Mutating a minibinder against a nematode F-box associated protein

A tryptophan sits in a loop at this site, near a β-strand whose backbone is available for pairing. The target is an F-box associated domain-containing protein from Caenorhabditis nigoni, and the binder was an 86-residue miniprotein. All structures here were computed, and every effect on binding came from a calculated interface score rather than an experiment.

Target sequence: MEESNFKYRLKDCEHLDVGGSVQWLDTDDFLKRNPKMKRLHLEDLPGEQINDLLKQWINGEGIDLKNMLFFNSTGYPDDVIFDGIVTMETKLTEEQAKHMFGDWDVGGITVDIQRQIDGQVATVHINSEGCFIEKWSEERLDEL

Starting binder: MYIIKISYAKFKLDVILFIFKKDEIVYVEIELKKKIDDKTLEIIFDDVKEIVKSIYNAKIGEYRYPKKYNFADSLSVKYLLYFKIE

Modelled complex:
Amino acid sequence: MEESNFKYRLKDCEHLDVGGSVQWLDTDDFLKRNPKMKRLHLEDLPGEQINDLLKQWINGEGIDLKNMLFFNSTGYPDDVIFDGIVTMETKLTEEQAKHMFGDWDVGGITVDIQRQIDGQVATVHINSEGCFIEKWSEERLDEL
Amino acid sequence: MYIIKISYAKFKLDVILFIFKKDEIVYVEIELKKKIDDKTLEIIFDDVKEIVKSIYNAKIGEYRYPKKYNFADSLSVKYLLYFKIE
């Protein structure tokens, strides 16, 4: 049975920003292949692949990751994004969330997720413009 | 059209790709923020070829390396590549 697509296996990347479709990008083991990844900004990544990236992060990959920004104008279903992921009520105040995600939130879902291995916390925000993940620490929150 | 920004950790190198297709030819403008050695540059060009192959889901025929050029007021180095889609 023939595989249908050539997919690019990016490695050793700290920052990736793609303007345009991303069906050509191989997200399997993405954070393992890019252990120093700090920022990942993509358009129209399928929600199932976002879910997989979150699981990679939760399971210990991408220790240097600062944010992942997934832009999409058609919307991301939260049940797809969070499938198999334990979420928590966010600890961010409304003001902290606005600083972190900007003022373009006209409604949406905001939850926290936590890495099991080291306890790092990230906030996931889903709105009409996409799915946005920001890692934070108490130090970063104090500076907001 | 695609605009792709890649920061390579190993090479400490920021790369910006502008990719568009006209007819059977894919054009890639590669912008680097510094001069790099020819060996590393060849690695970057090979990587760009794999990116183009993946974006257009196509086998790529012969490709060309046009001459390097700089803009007068820039520290950046630019290359224009051509890839024929088969």

The binder's first strand ran antiparallel to the target strand spanning E14 to G19, while its first helix lay against the target's F6, K7, Y8 and that tryptophan, W24. Each mutant was built on the current lead, initially the starting binder, and compared with it.

1. The first mutant combined S7N and A9I. Binder S7 had paired with the backbone of target E14 and H15, while A9 had bonded to the D12 backbone and touched E14 and K36. The modelled interaction got much weaker. The backbone bonds survived, and I9 added contacts with target D12 and C13. A branched side chain may have crowded this polar corner, though neither substitution was tested alone.

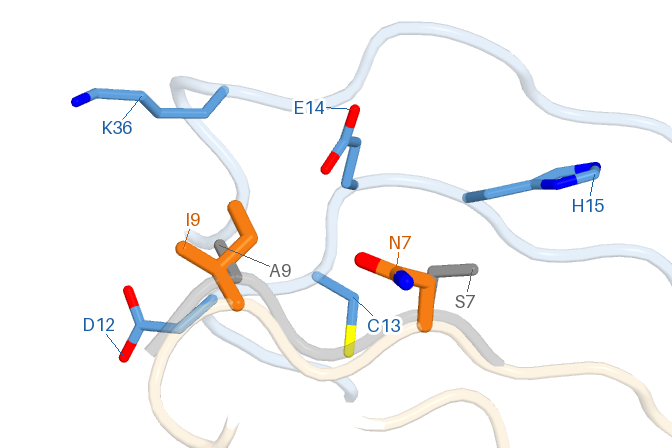
S7N and A9I beside target D12, C13, E14, H15 and K36, with old side chains gray, new ones orange and target residues blue. Only one of the repeated predictions is pictured each time, with dashes for its possible hydrogen bonds; only those that persist from model to model count as bonds in the text.

2. D47M and S54L changed the helix. Binder D47 had hydrogen-bonded to target Y8, and S54 had bonded to that residue's backbone while touching K7, Y8 and W24. The pair was inferior by the score. M47 still touched the tyrosine and L54 also reached target F6, but both hydrogen bonds vanished, as did two elsewhere. Leucine may have been too bulky for this spot, although methionine could share the blame.

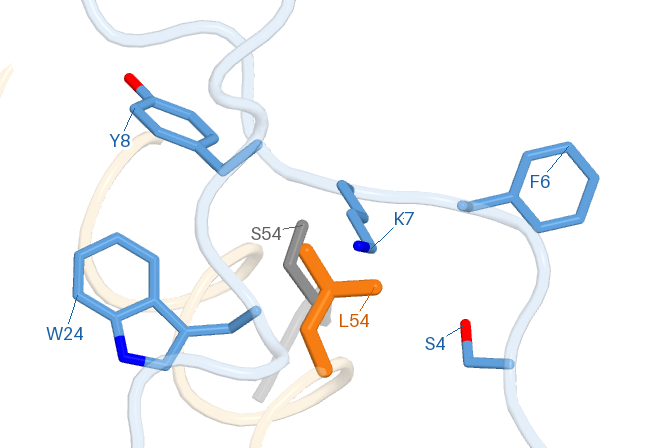
S54L among target F6, K7, Y8 and W24.

3. Next came S7A, at the binder serine resting against target H15, with K53Y, at a helix lysine touching target F6. Predicted binding was about the same. A7 kept the strand pairing and Y53 still met F6, so an aromatic neighbor for the phenylalanine apparently offered little over lysine's hydrocarbon stem.

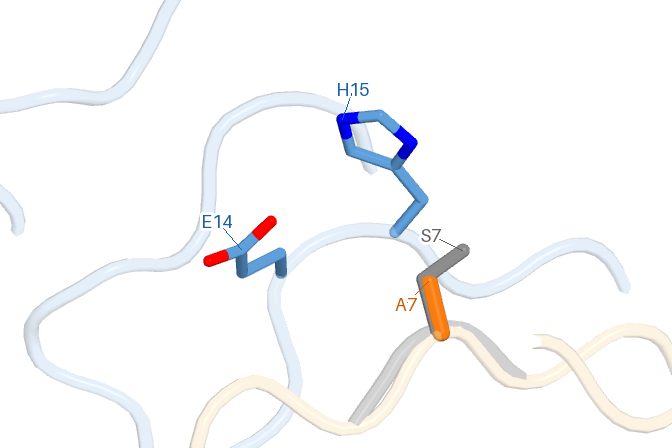
S7A next to target E14 and H15.

4. I51T altered the helix isoleucine that packed against both target Y8 and W24. By the model, this mutant was far less likely to bind, and no reliable pose emerged. Threonine is shorter and carries a hydroxyl, so it probably covered the two rings poorly; it may also have disturbed the binder's own packing.

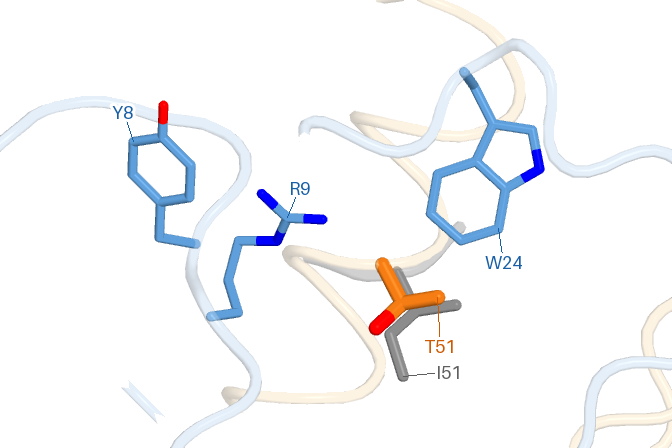
I51T with target Y8, R9 and W24.

5. S7K and K53F revisited the binder positions facing target H15 and F6. The score hardly moved. K7 kept the backbone bonds and also touched target E14, while F53 lay against F6. Neither a positive charge near the glutamate nor a ring near the phenylalanine brought any evident gain in this combination.

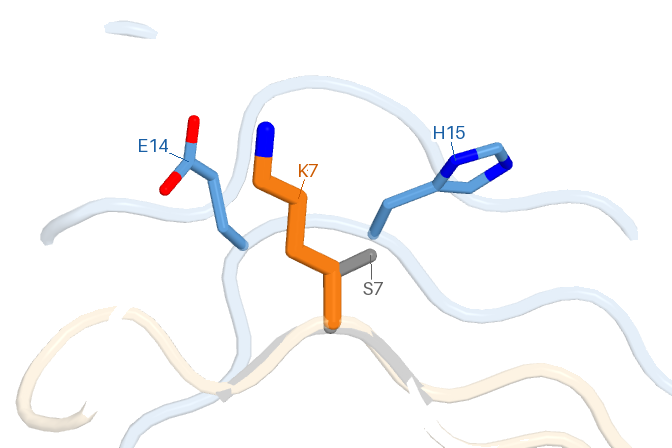
S7K alongside target E14 and H15.

6. N57G removed a binder loop side chain at a position that had hydrogen-bonded to the backbone of target F6. The modelled interaction was essentially unchanged. Glycine made no lasting contact with the target, suggesting that this peripheral bond was worth little, perhaps because water could replace it.

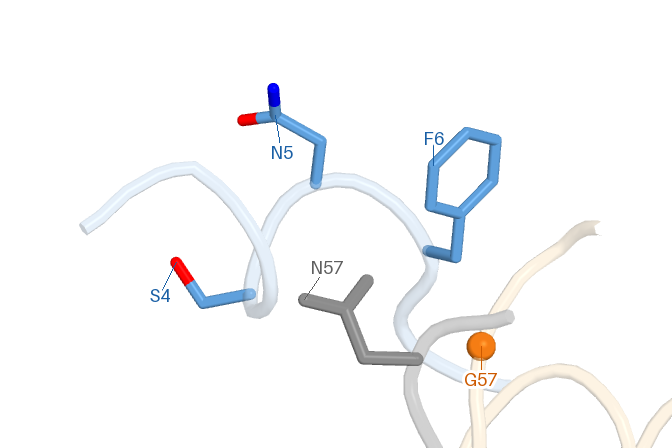
N57G near target S4, N5 and F6.

7. I3M was paired with S54A. Binder I3 had made a backbone bond to target G19, and S54 had sat against K7, Y8 and W24, bonded to the Y8 backbone. The mutant scored level with the current lead. M3 preserved the pairing, and A54 kept the packing without the hydrogen bond. Set beside the leucine mutant, this hinted that small size mattered more at 54 than the hydroxyl.

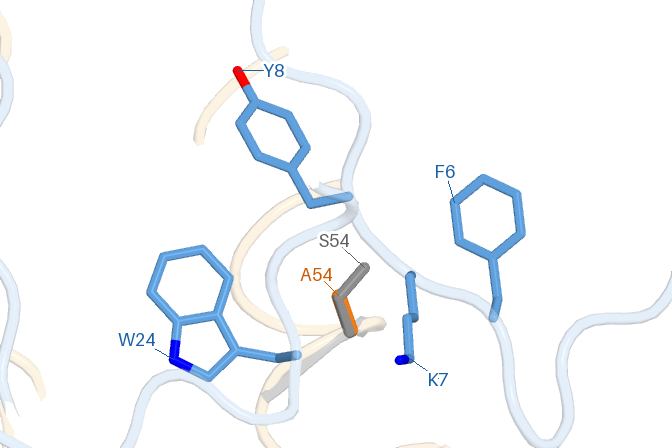
S54A facing target F6, K7, Y8 and W24.

8. K5S shortened a binder lysine that had both paired with the backbone of target D17 and packed against that residue. No appreciable change in binding was predicted. Serine retained only the backbone bond, while binder A9 and K10 gained contacts with target D12. The lysine's charge seemed dispensable, unless those gains masked its loss.

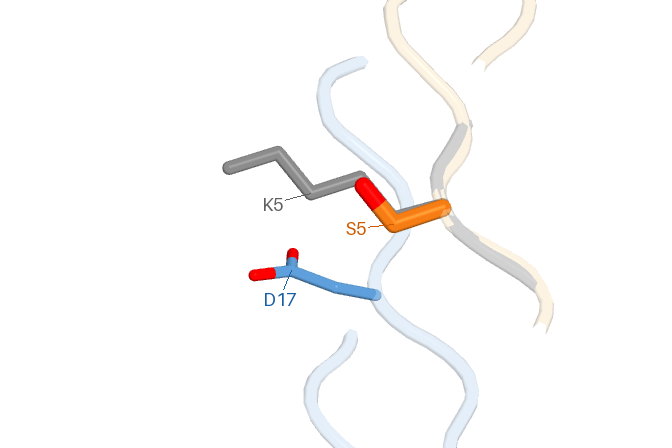
K5S opposite target D17.

9. S7A was then tried alone, removing the hydroxyl from the binder residue paired with target E14 and H15. By the model, binding was about as likely as before. Alanine made the same contacts, as expected if this position worked mainly through its backbone.

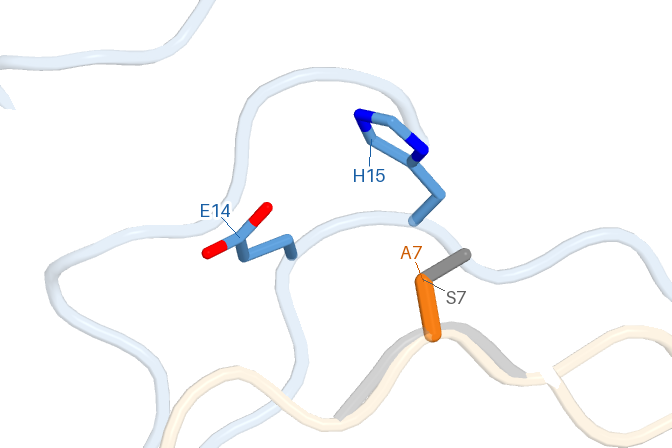
S7A against target E14 and H15.

10. K5R came with F11K. Binder K5 had paired with and packed against target D17, whereas F11, in a loop, had no persistent target contact. The combination was predicted to boost binding and became the current lead. R5 kept only the backbone bond, and K11 just grazed target D12. Binder K10 now packed against D12 and bonded to it through the backbone, and I6 touched C13, while D47 and N57 lost their contacts with target Y8 and F6. Extra positive charge near the acidic D12 may have helped, but the substitutions were not separated.

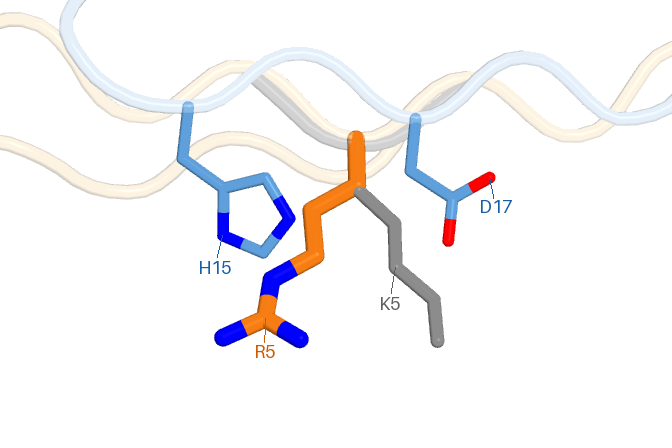
K5R with target H15 and D17.

11. Y8A and S54R were made together. In the current lead, the binder's Y8 touched target D12, and S54 bonded to the backbones of target F6 and Y8 while packing against K7 and Y8. This mutant was far inferior by the score. The pose shifted, A8 only brushed D12 and E14, R54 made neither backbone bond, and binder K10 lost its bond to D12. Arginine may have been too large, or removing the tyrosine may have loosened the end of the strand.

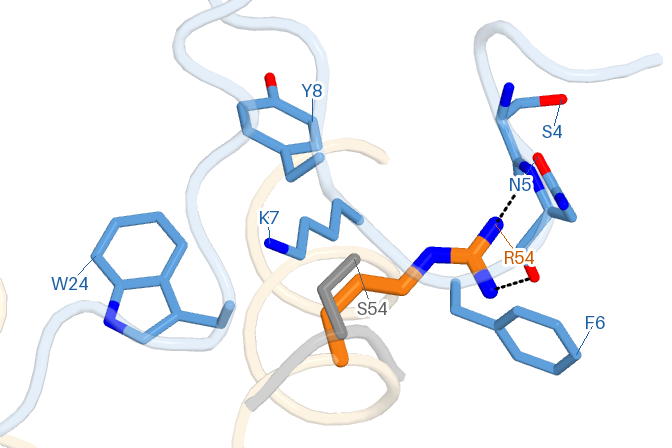
S54R amid target F6, K7, Y8 and W24.

12. Y2E and I55E introduced two glutamates. Binder Y2 had covered target G20 and S21, hydrogen-bonding to the serine, and I55 had packed on W24. The pair was predicted to diminish binding sharply, and the model found no convincing complex. A carboxylate against tryptophan would be costly to strip of water, and losing the tyrosine ring could also have hurt.

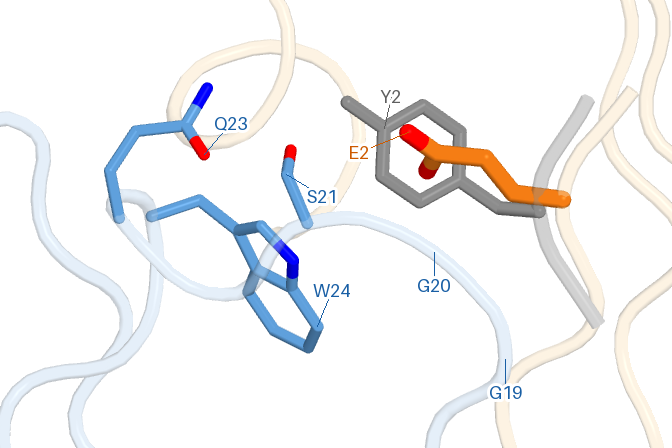
Y2E laid onto the earlier pose, near target G19, G20, S21 and W24.

13. S7D put an acid at the binder position paired with target E14 and H15. The modelled interaction got neither clearly stronger nor weaker. D7 kept the serine's contacts, and binder R5 gained a hydrogen bond to H15. That either charge was tolerated suggested a side chain largely exposed to solvent.

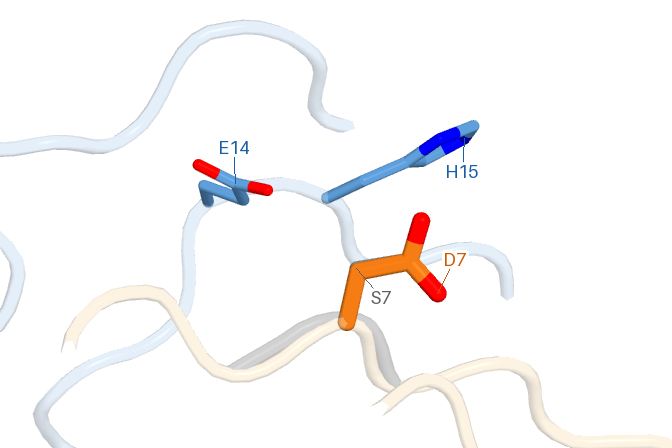
S7D beside target E14 and H15.

14. K59R exchanged one basic residue for another in a binder loop, where the lysine had made no sustained target contact. The mutant was superior by the score and became the current lead, carrying K5R and F11K with it. R59 had no sustained contact either; elsewhere, binder R5 now packed on target D17 and I6 left C13. These contacts did not explain the gain.

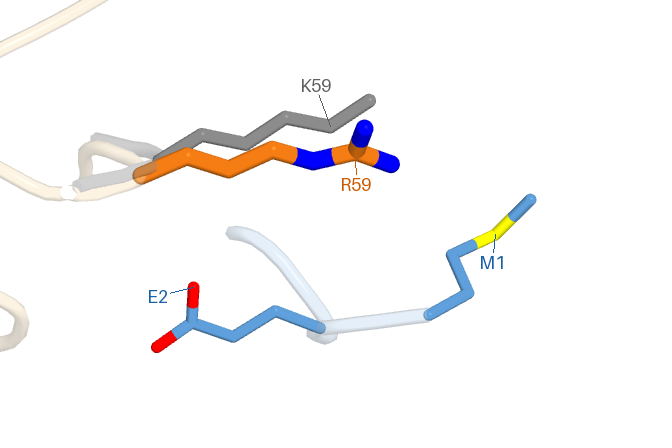
K59R with target M1 and E2.

15. K10S trimmed the binder loop lysine that packed against target D12 and bonded to it through the backbone. The modelled interaction weakened greatly. Serine scarcely reached D12 and E14, and the binder shifted: R5 took over the pairing with target G19 from I3, and Y2 lost its bond to S21. The long, positive side chain had probably helped hold the strand in register.

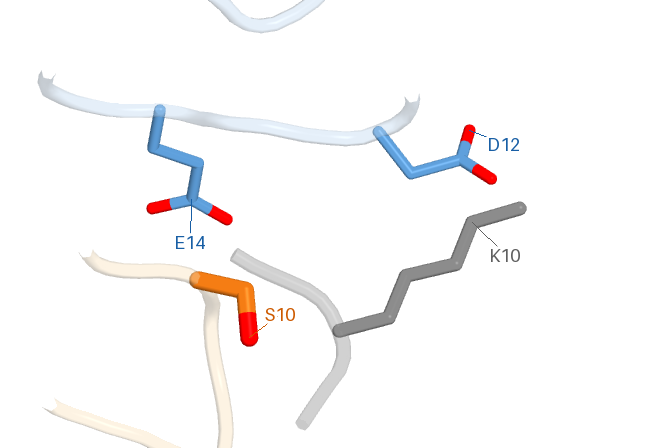
K10S near target D12 and E14, with the old binder laid onto the new pose.

16. S7H was combined with K53Y. Binder S7 had paired with target E14 and H15, while K53 by now had no regular target contact. The mutant was less likely to bind, by the model. H7 added packing on E14 and Y53 reached target F6, but binder S54 lost its bond to the F6 backbone, and R5 and A9 lost packing on D17 and E14. K53Y had been tolerated in the starting background, which cast suspicion on the histidine ring without proving it responsible.

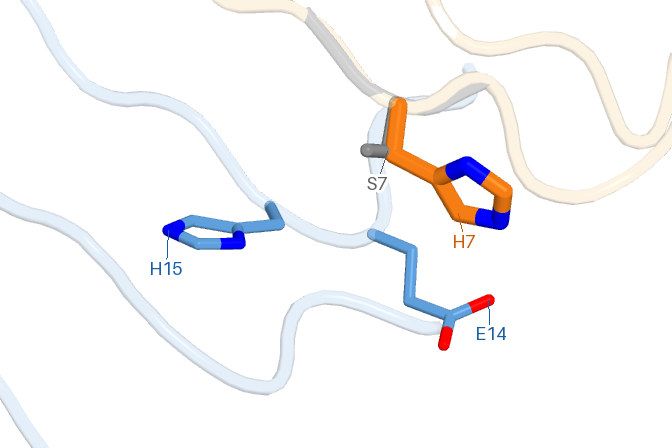
S7H next to target E14 and H15.

17. R5P replaced the binder arginine that paired with and rested on target D17. A steep drop in binding was predicted, with no dependable pose. Lysine, serine and arginine had all sustained the pairing, but proline lacks an amide hydrogen and fits poorly within a strand, so it probably broke the shared sheet.

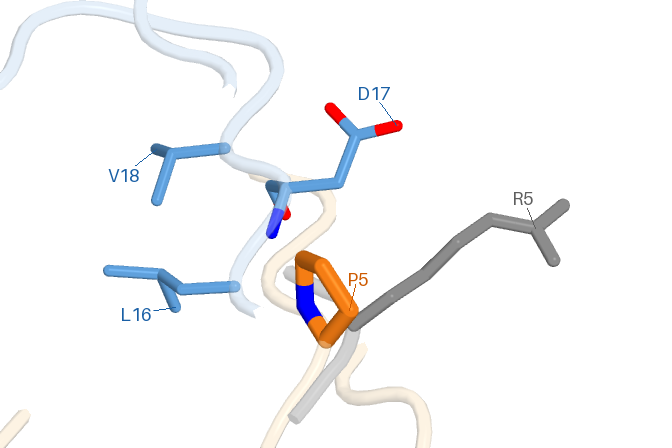
R5P laid onto the earlier pose, opposite target L16, D17 and V18.

18. A9K came with I51H. Binder A9 had bonded to the target D12 backbone and touched E14 and K36, and I51 had lain against target Y8 and W24. By the model, binding became far less likely, and the binder could not be placed with confidence. Lysine may have been crowded or repelled by K36, while histidine, like threonine, put polar atoms against the rings. Either could have sufficed.

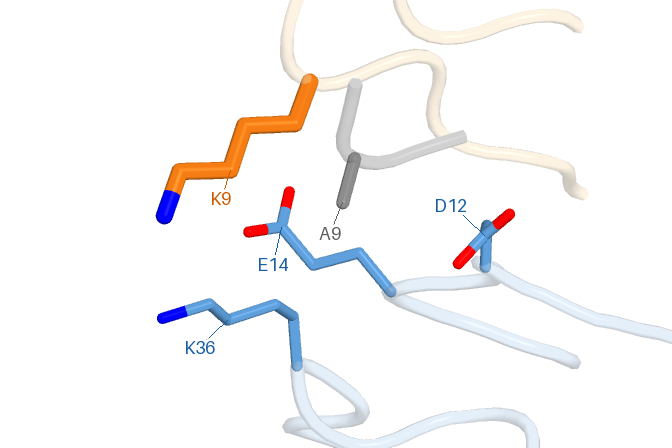
A9K among target D12, E14 and K36.

The best design was mutant 14, carrying K5R, F11K and K59R. It was superior to the start by the score, and its interface was confidently predicted.

Final binder: MYIIRISYAKKKLDVILFIFKKDEIVYVEIELKKKIDDKTLEIIFDDVKEIVKSIYNARIGEYRYPKKYNFADSLSVKYLLYFKIE

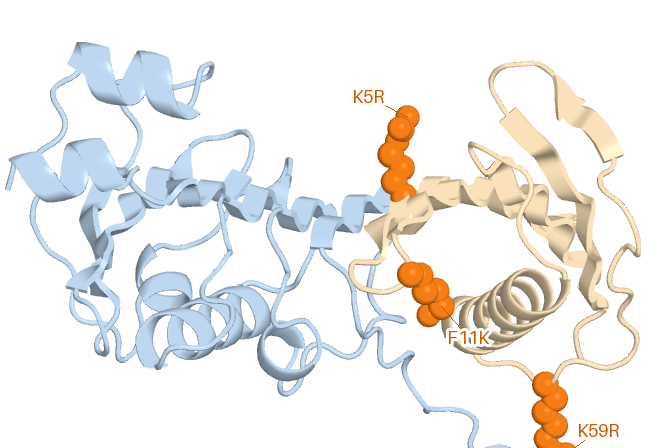
The final complex, with the target pale blue, the binder pale orange and side chains differing from the start as orange spheres.

The predictions favored an unbroken binder strand whose positions 3, 5, 7 and 9 paired with the target backbone from G19 to D12. Side chains at 3, 5 and 7 had some latitude, but proline at 5 was one to avoid, and asparagine and histidine at 7 appeared only in weaker double mutants. Lysine at 10, against target D12, was strongly preferred to serine. The best design also had basic residues at 5, 11 and 59, for reasons that remained uncertain.

Around target Y8 and W24, the predictions favored hydrophobic cover, supplied by binder I4, I51 and I55, with the clearest evidence against a polar residue at 51. Double mutants suggested, less firmly, keeping 9 and 54 small, retaining the binder's tyrosines at 2 and 8, and avoiding charge at 55. An aromatic residue at 53 and the hydrogen bond from 57 offered no evident predicted advantage.